A tryptophan on one helix of the target, a DUF3052 family protein from unclassified Chloroflexota, marks a site that also takes in neighboring glutamates and a strand of mixed polar and hydrophobic residues. The binder is a 63-residue minibinder. All complexes here are modeled, and every binding outcome is predicted from them rather than measured.

Target sequence: MTAPRTMRAAEEVVPKLGVKPGLPALRVGGTRTYDRPIEHLAGQLDVVDLRLPLRAKDGRYGLVLCFALAECDPRLLGREVVRVAHPDGAIWVVVWKKDHLLAGAPSWEQVQEAVLATGWVDNKVLSLGEQVYATRYVRRRRPGKPALREPKPPPGR

Starting binder: ETAREKLFRRFPEIEPDEEKPEDYTLLFAHRLRLAIKRGTATEEDRAIWREGRPEFESLLNKY

Predicted structure:
């Protein structure tokens, strides 16, 4: 299994992942670079290999950090990361940037297509280094629950 | 109104990131490309795509 050569420092990345206190976190494959601060914030971190189906329970994790950096079926991966995520949780799927894409590893587009098919949506991107980046997926919010007021039209001009 | 402001109105689920504008621009580019491919793009979508095409394609090709 090939691993990225360098990763951004945990103190730069982990605060942006949105770890949910009170819910366990899951790392699927990849590197342990972020494990300690994730475990500290979540209270529990489980680690499984990138092997499908995931050896993890349904609906459990407030944060899923999935390093999709080796050969796997992207459709099954998309269903499985959603299956194990708590409905209010966040799923980050890490992929190779295109100029580093390893044969057989899923592309960003393949993962997105698979996860969108479940009703979850991508809403944030975070570079993790020169070779890899992560995309955050969350369950699609229903319209009628705005967090802030919608943009207002400007006063008359 | 800038193209960026239109895109956040069009796709409100996408979160801004003031440190790395390319991150949310990538998500916009993907949304627009998909809508164009599927025939669901509005004329405003197409206009935004045309104006920003070199940047959008560069990001989609890089990531």

That tryptophan, Trp108, meets His30 on the binder's second helix. Binder Leu27 lies across the target strand from Asp122 to Val125, and the loop before the second helix also touches that strand. Each candidate is made from the best design so far, called the template, and compared with it.

## Candidate 1: H30R

If the binder is given H30R, it is predicted to bind the target better. His30 rests against target Trp108 and hydrogen bonds to Gln112. Arginine keeps the tryptophan contact and trades Gln112 for a salt bridge with target Asp122 and hydrogen bonds to Tyr133 and Thr135. Its reach and charge appear to suit this polar patch, although the whole binder also shifts. H30R enters the template.

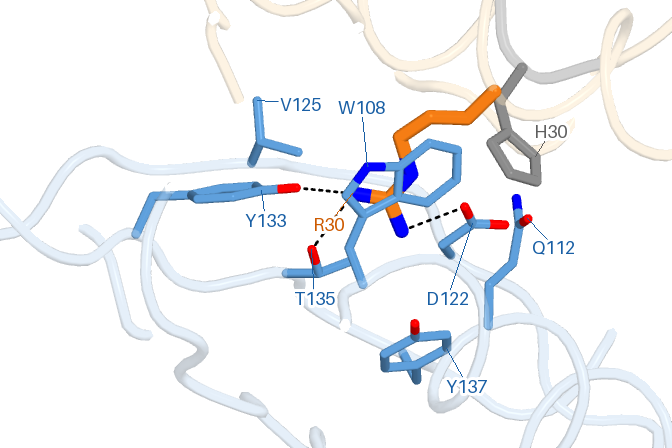
H30R near target Trp108, Asp122, Tyr133 and Thr135, with the old side chain gray, the new one orange and target residues blue. Throughout, dashed lines are the polar contacts of just the one model drawn; the description keeps to bonds found in a majority of the models.

## Candidate 2: I14A

If I14A were made, predicted binding would be about the same. In the binder's loop, Ile14 only grazes target Asp122 and Asn123, and alanine still brushes Asn123, so the extra bulk seems to contribute little. The template keeps isoleucine.

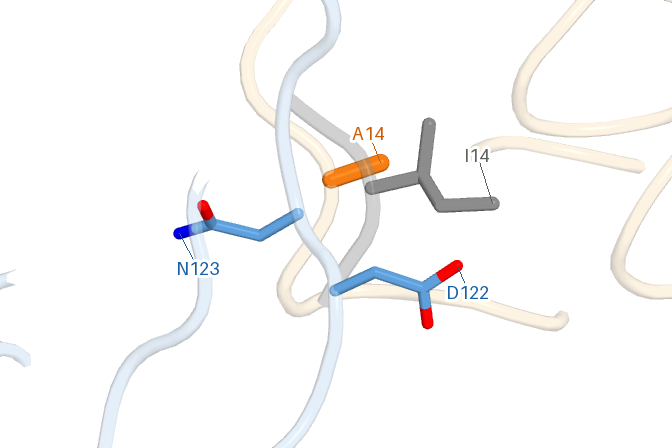
I14A beside target Asp122 and Asn123.

## Candidate 3: E13D

If we introduce E13D, we expect steady binding. Either acid at this loop position lies against target Val121 and pairs with Arg140, suggesting that the shorter one reaches far enough. Glu13 stays.

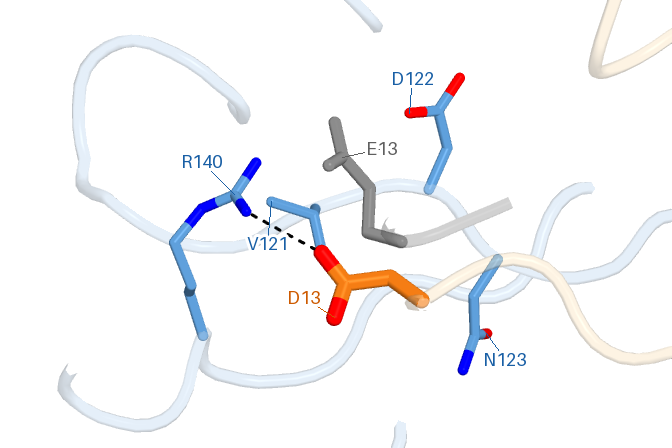
E13D with target Val121 and Arg140.

## Candidate 4: E18Q

Given E18Q, the binder is predicted to bind better. Loop residue Glu18 has no lasting partner, whereas glutamine hydrogen bonds to the target backbone at Asn123 and Val125 and leans on Lys124. An amide can donate hydrogen bonds as well as accept them, which plausibly suits an exposed strand. Next door, binder Glu19 gains salt bridges with target Arg8 and Lys16. E18Q is carried forward.

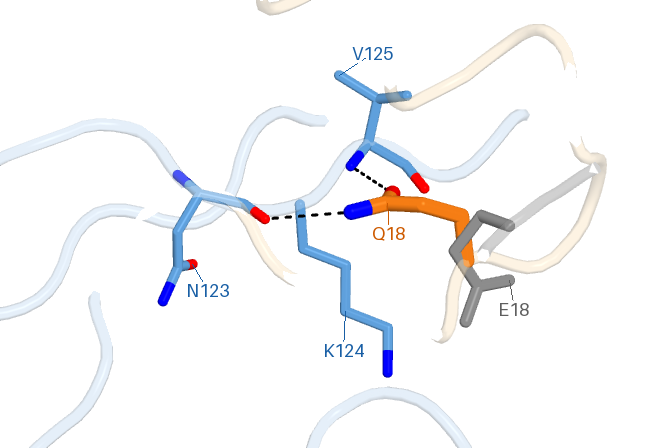
E18Q along target Asn123, Lys124 and Val125.

## Candidate 5: R31P

If R31P were made, predicted binding would be severely compromised. From the second helix, Arg31 holds target Asp122 through both its charge and its backbone. With proline, the binder cannot be placed reliably. Proline offers neither interaction and may also distort the helix. The template retains Arg31.

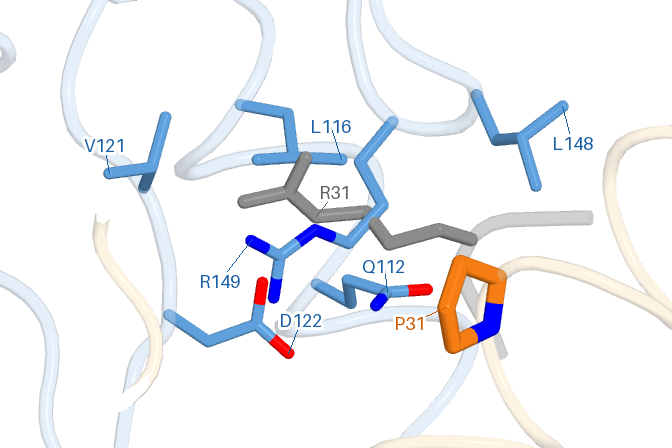
R31P near target Val121 and Asp122.

## Candidate 6: F8Y and L34V

If we introduce F8Y and L34V, we expect much looser binding. Position 8, on the first helix, makes no persistent contact with either ring. On the second helix, Leu34 skims target Gln112, Glu113 and Leu116, while valine meets Trp108 instead. Branched valine is less suited to helices, but the contacts do not explain so large a loss or assign it to either mutation. Neither is kept.

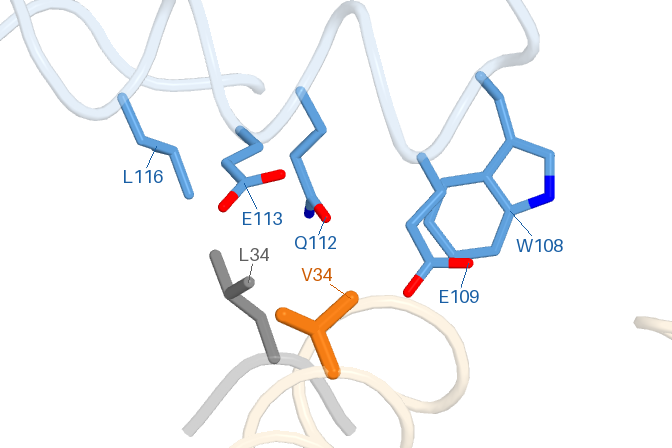
L34V among target Trp108, Gln112, Glu113 and Leu116.

## Candidate 7: I14L and D23E

With I14L and D23E, the binder is expected to bind worse. Leu14 remains as peripheral as isoleucine. On the second helix, Asp23 rests on target Val125, but the longer glutamate reaches Ser127 and bonds to its backbone. The binder shifts, its Glu13 leaving target Val121 and Arg140 and its Gln18 losing the bond to Asn123. The new contact may cost more than it returns, though neither mutation is tested alone. The template stands.

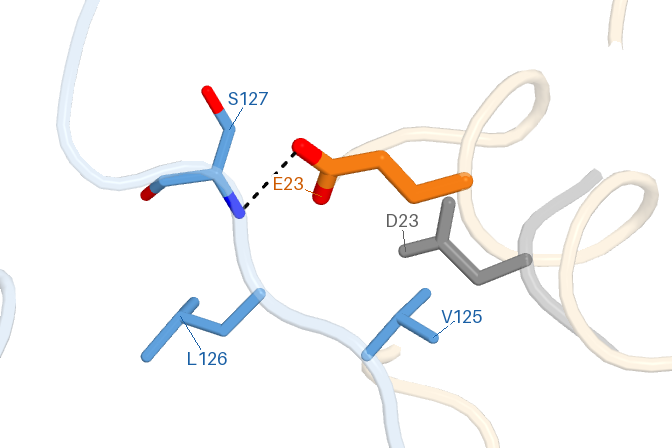
D23E beside target Val125, Leu126 and Ser127.

## Candidate 8: L27K

If L27K were made, computed binding would be badly weakened. Leu27 covers the target strand from Asp122 to Val125, and the lysine variant finds no dependable placement. Burying a charge at the center of the interface is a likely cause. Leucine stays.

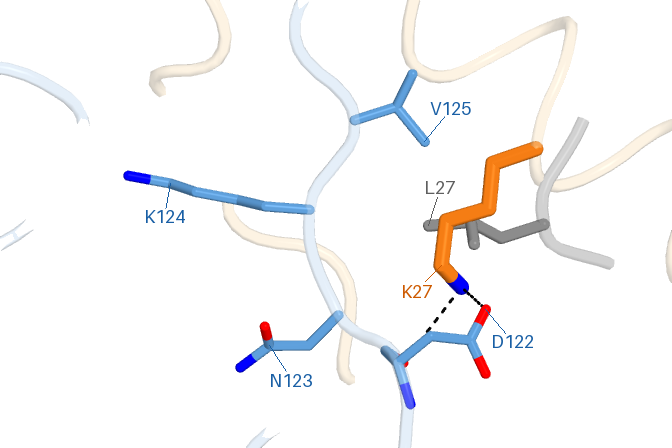
L27K facing target Asp122 through Val125.

## Candidate 9: E19V

If we introduce E19V, the prediction is looser binding. Loop residue Glu19 pairs with target Arg8 and Lys16 and touches Leu126. Valine settles against target Lys124 instead, and this nonpolar contact apparently cannot replace the salt bridges. The template keeps Glu19.

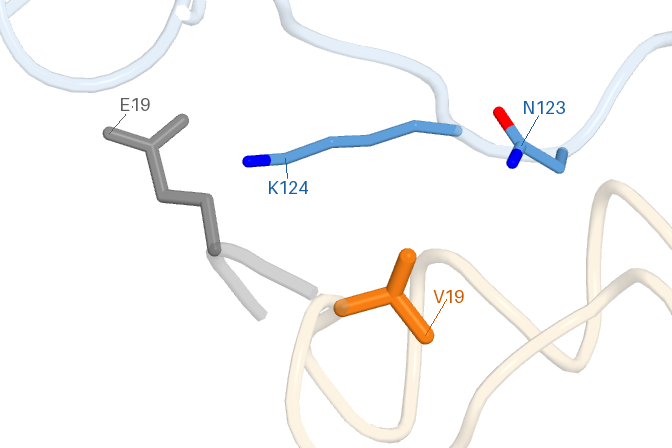
E19V near target Asn123 and Lys124, with the old binder overlaid on the new pose.

## Candidate 10: D23H and R38Q

If the binder is given D23H and R38Q, both on the second helix, it is expected to bind better. His23 rests on target Val125 as aspartate does, while Gln38 gives up arginine's salt bridge with target Glu113. The gains lie elsewhere: binder Glu19 bonds to the backbone of target Ser127, and binder Arg31 and Leu34 meet target Val121 and Glu113, respectively. The pair may let the binder seat more closely, but the credit cannot be divided. Both join the template.

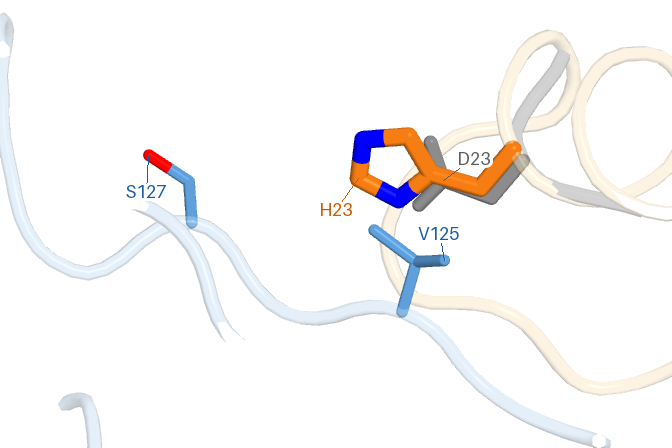
D23H with target Val125 and Ser127.

## Candidate 11: Q18L

If Q18L were made, predicted binding would be compromised. Leucine cannot form Gln18's hydrogen bonds to the backbone of target Asn123 and Val125, and finds no stable substitute. Binder Glu19 also loses target Arg8 and Ser127. As the comparison with glutamate suggests, the amide seems to matter more than size. Gln18 stays.

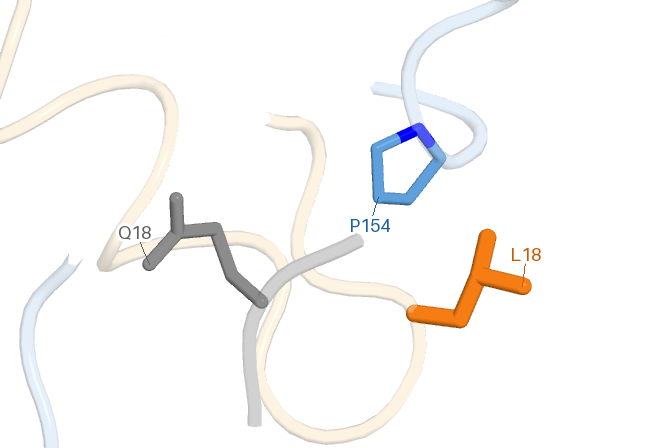
Q18L near target Pro154, with the old binder overlaid on the new pose.

## Candidate 12: D17E

If we introduce D17E, we expect binding to hold steady. Both acids merely brush target Lys124 from the loop, so the added length finds no new partner. The template is unchanged.

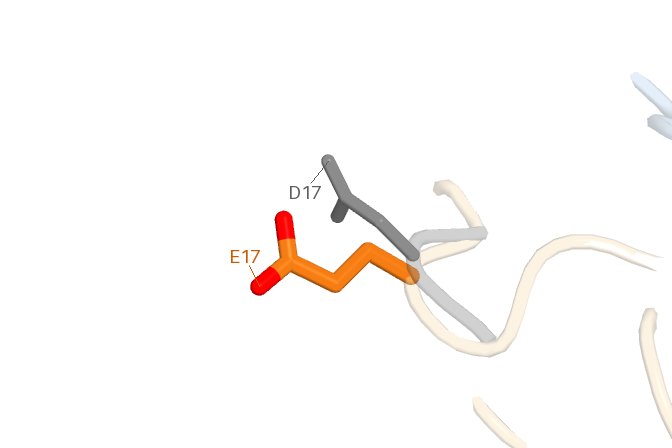
D17E, with no target residue near enough to draw.

## Candidate 13: E15D and H23V

Given E15D and H23V, the binder is predicted to bind worse. In the loop, Asp15 preserves glutamate's backbone hydrogen bond with target Asn123 and its salt bridge with Arg136. Val23, like histidine, sits on target Val125. These contacts leave the decline unexplained, and neither mutation is adopted.

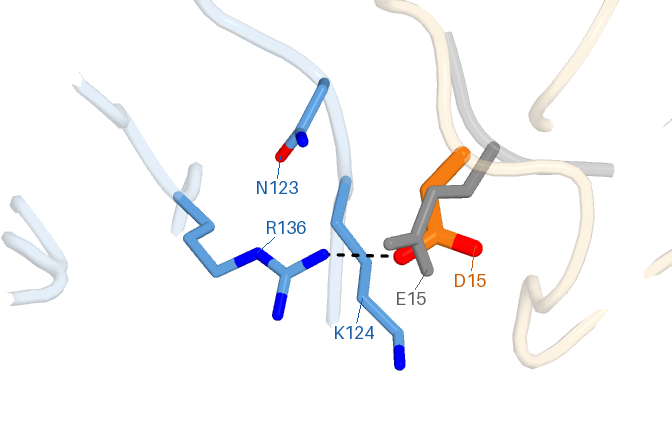
E15D with target Asn123, Lys124 and Arg136.

## Candidate 14: E19V and Q38S

If E19V and Q38S were made, computed binding would be greatly compromised. Val19 touches target Lys16 but forfeits the salt bridges to it and Arg8, along with the bond to Ser127. Ser38 loses glutamine's faint contact with target Glu113, and binder Arg31 and Leu34 lose packing too. E19V is unfavorable alone on an earlier template, so it probably accounts for part of the loss. Both are set aside.

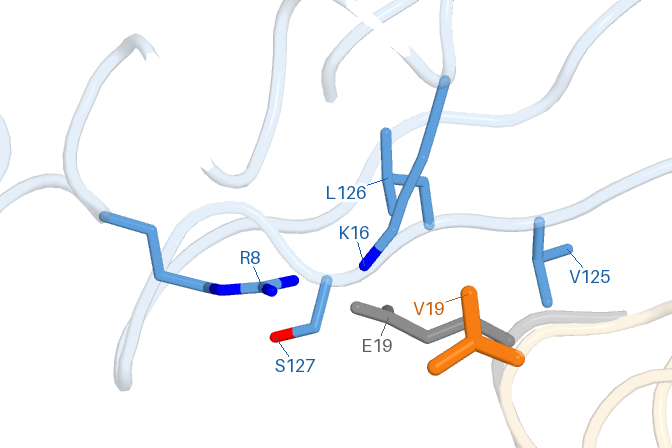
E19V among target Arg8, Lys16, Leu126 and Ser127.

## Candidate 15: Q18E and K37R

If we introduce Q18E and K37R, we expect far looser binding. Returning to Glu18 removes the hydrogen bonds to the target backbone at Asn123 and Val125. On the second helix, Lys37 pairs with target Glu113, while arginine, despite the same charge, holds no partner. Both losses may contribute, and the template takes neither mutation.

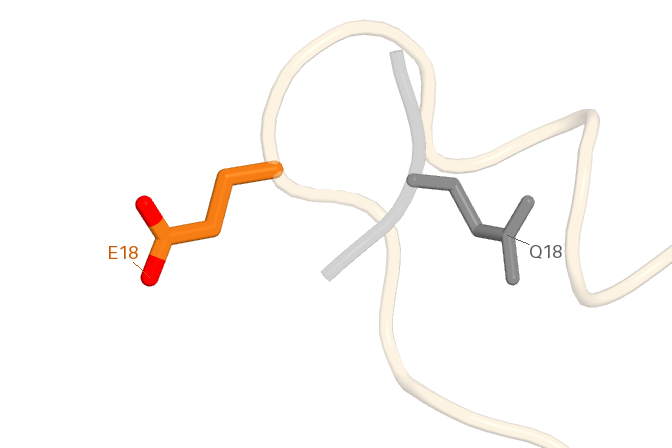
Q18E, with the old binder overlaid on the new pose and no target residue near enough to draw.

## Candidate 16: T2S

With T2S, the binder is expected to bind no differently. Near its amino terminus, Thr2 scarcely reaches target Arg157, and serine makes no regular contact, so there seems little to lose. Thr2 remains.

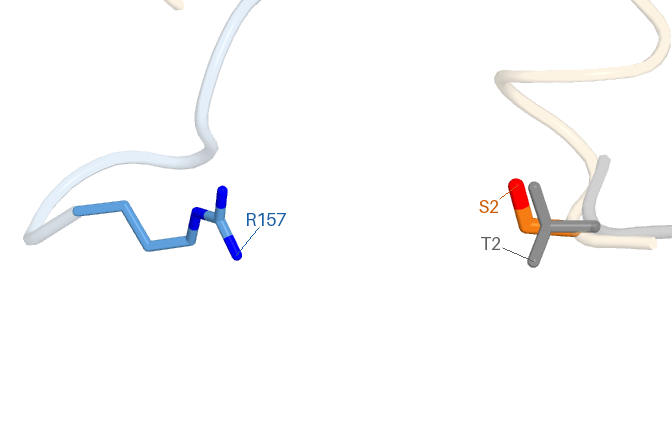
T2S near target Arg157.

## Candidate 17: Y63K

If Y63K were made, predicted binding would be sharply reduced. The binder's terminal Tyr63 lies against target Tyr133 and shares a backbone hydrogen bond with Lys98. The lysine variant yields no trustworthy arrangement, suggesting that the aromatic ring helps anchor this end. Tyrosine is retained.

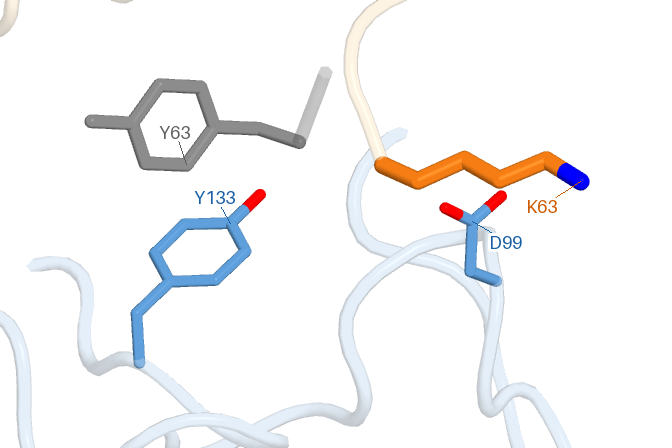
Y63K near target Asp99 and Tyr133, with the variant overlaid on the template's pose.

## What the target wants

The best design carries E18Q, D23H, H30R and R38Q. It is predicted to bind far better than the start, with a confidently modeled interface.

Final binder: ETAREKLFRRFPEIEPDQEKPEHYTLLFARRLRLAIKQGTATEEDRAIWREGRPEFESLLNKY

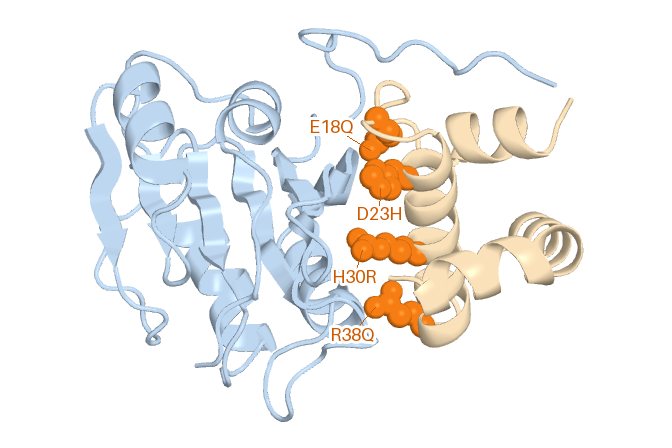
The final complex, with the target pale blue, the binder pale orange and side chains that differ from the start as orange spheres.

On the binder's second helix, the predictions favor a hydrophobic leucine at 27 over the target strand, an arginine at 30 reaching target Trp108 and Thr135, and an arginine at 31 holding target Asp122. Binder Arg33 and Lys37 complement target Glu109 and Glu113, with the binder's Leu34 packed nearby. His23 and Gln38 are supported only as a pair.

In the binder's loop, the predictions favor an amide at 18 for the strand's backbone and an acid at 19 for target Arg8 and Lys16. At the far end they favor an aromatic Tyr63 against target Tyr133. Binder positions 2, 13, 14 and 17 tolerate the single mutations tried, without gain. The changes to avoid, by these predictions, are lysine at 27 or 63, proline at 31, and trading the polar side chains at 18 or 19 for hydrophobic ones.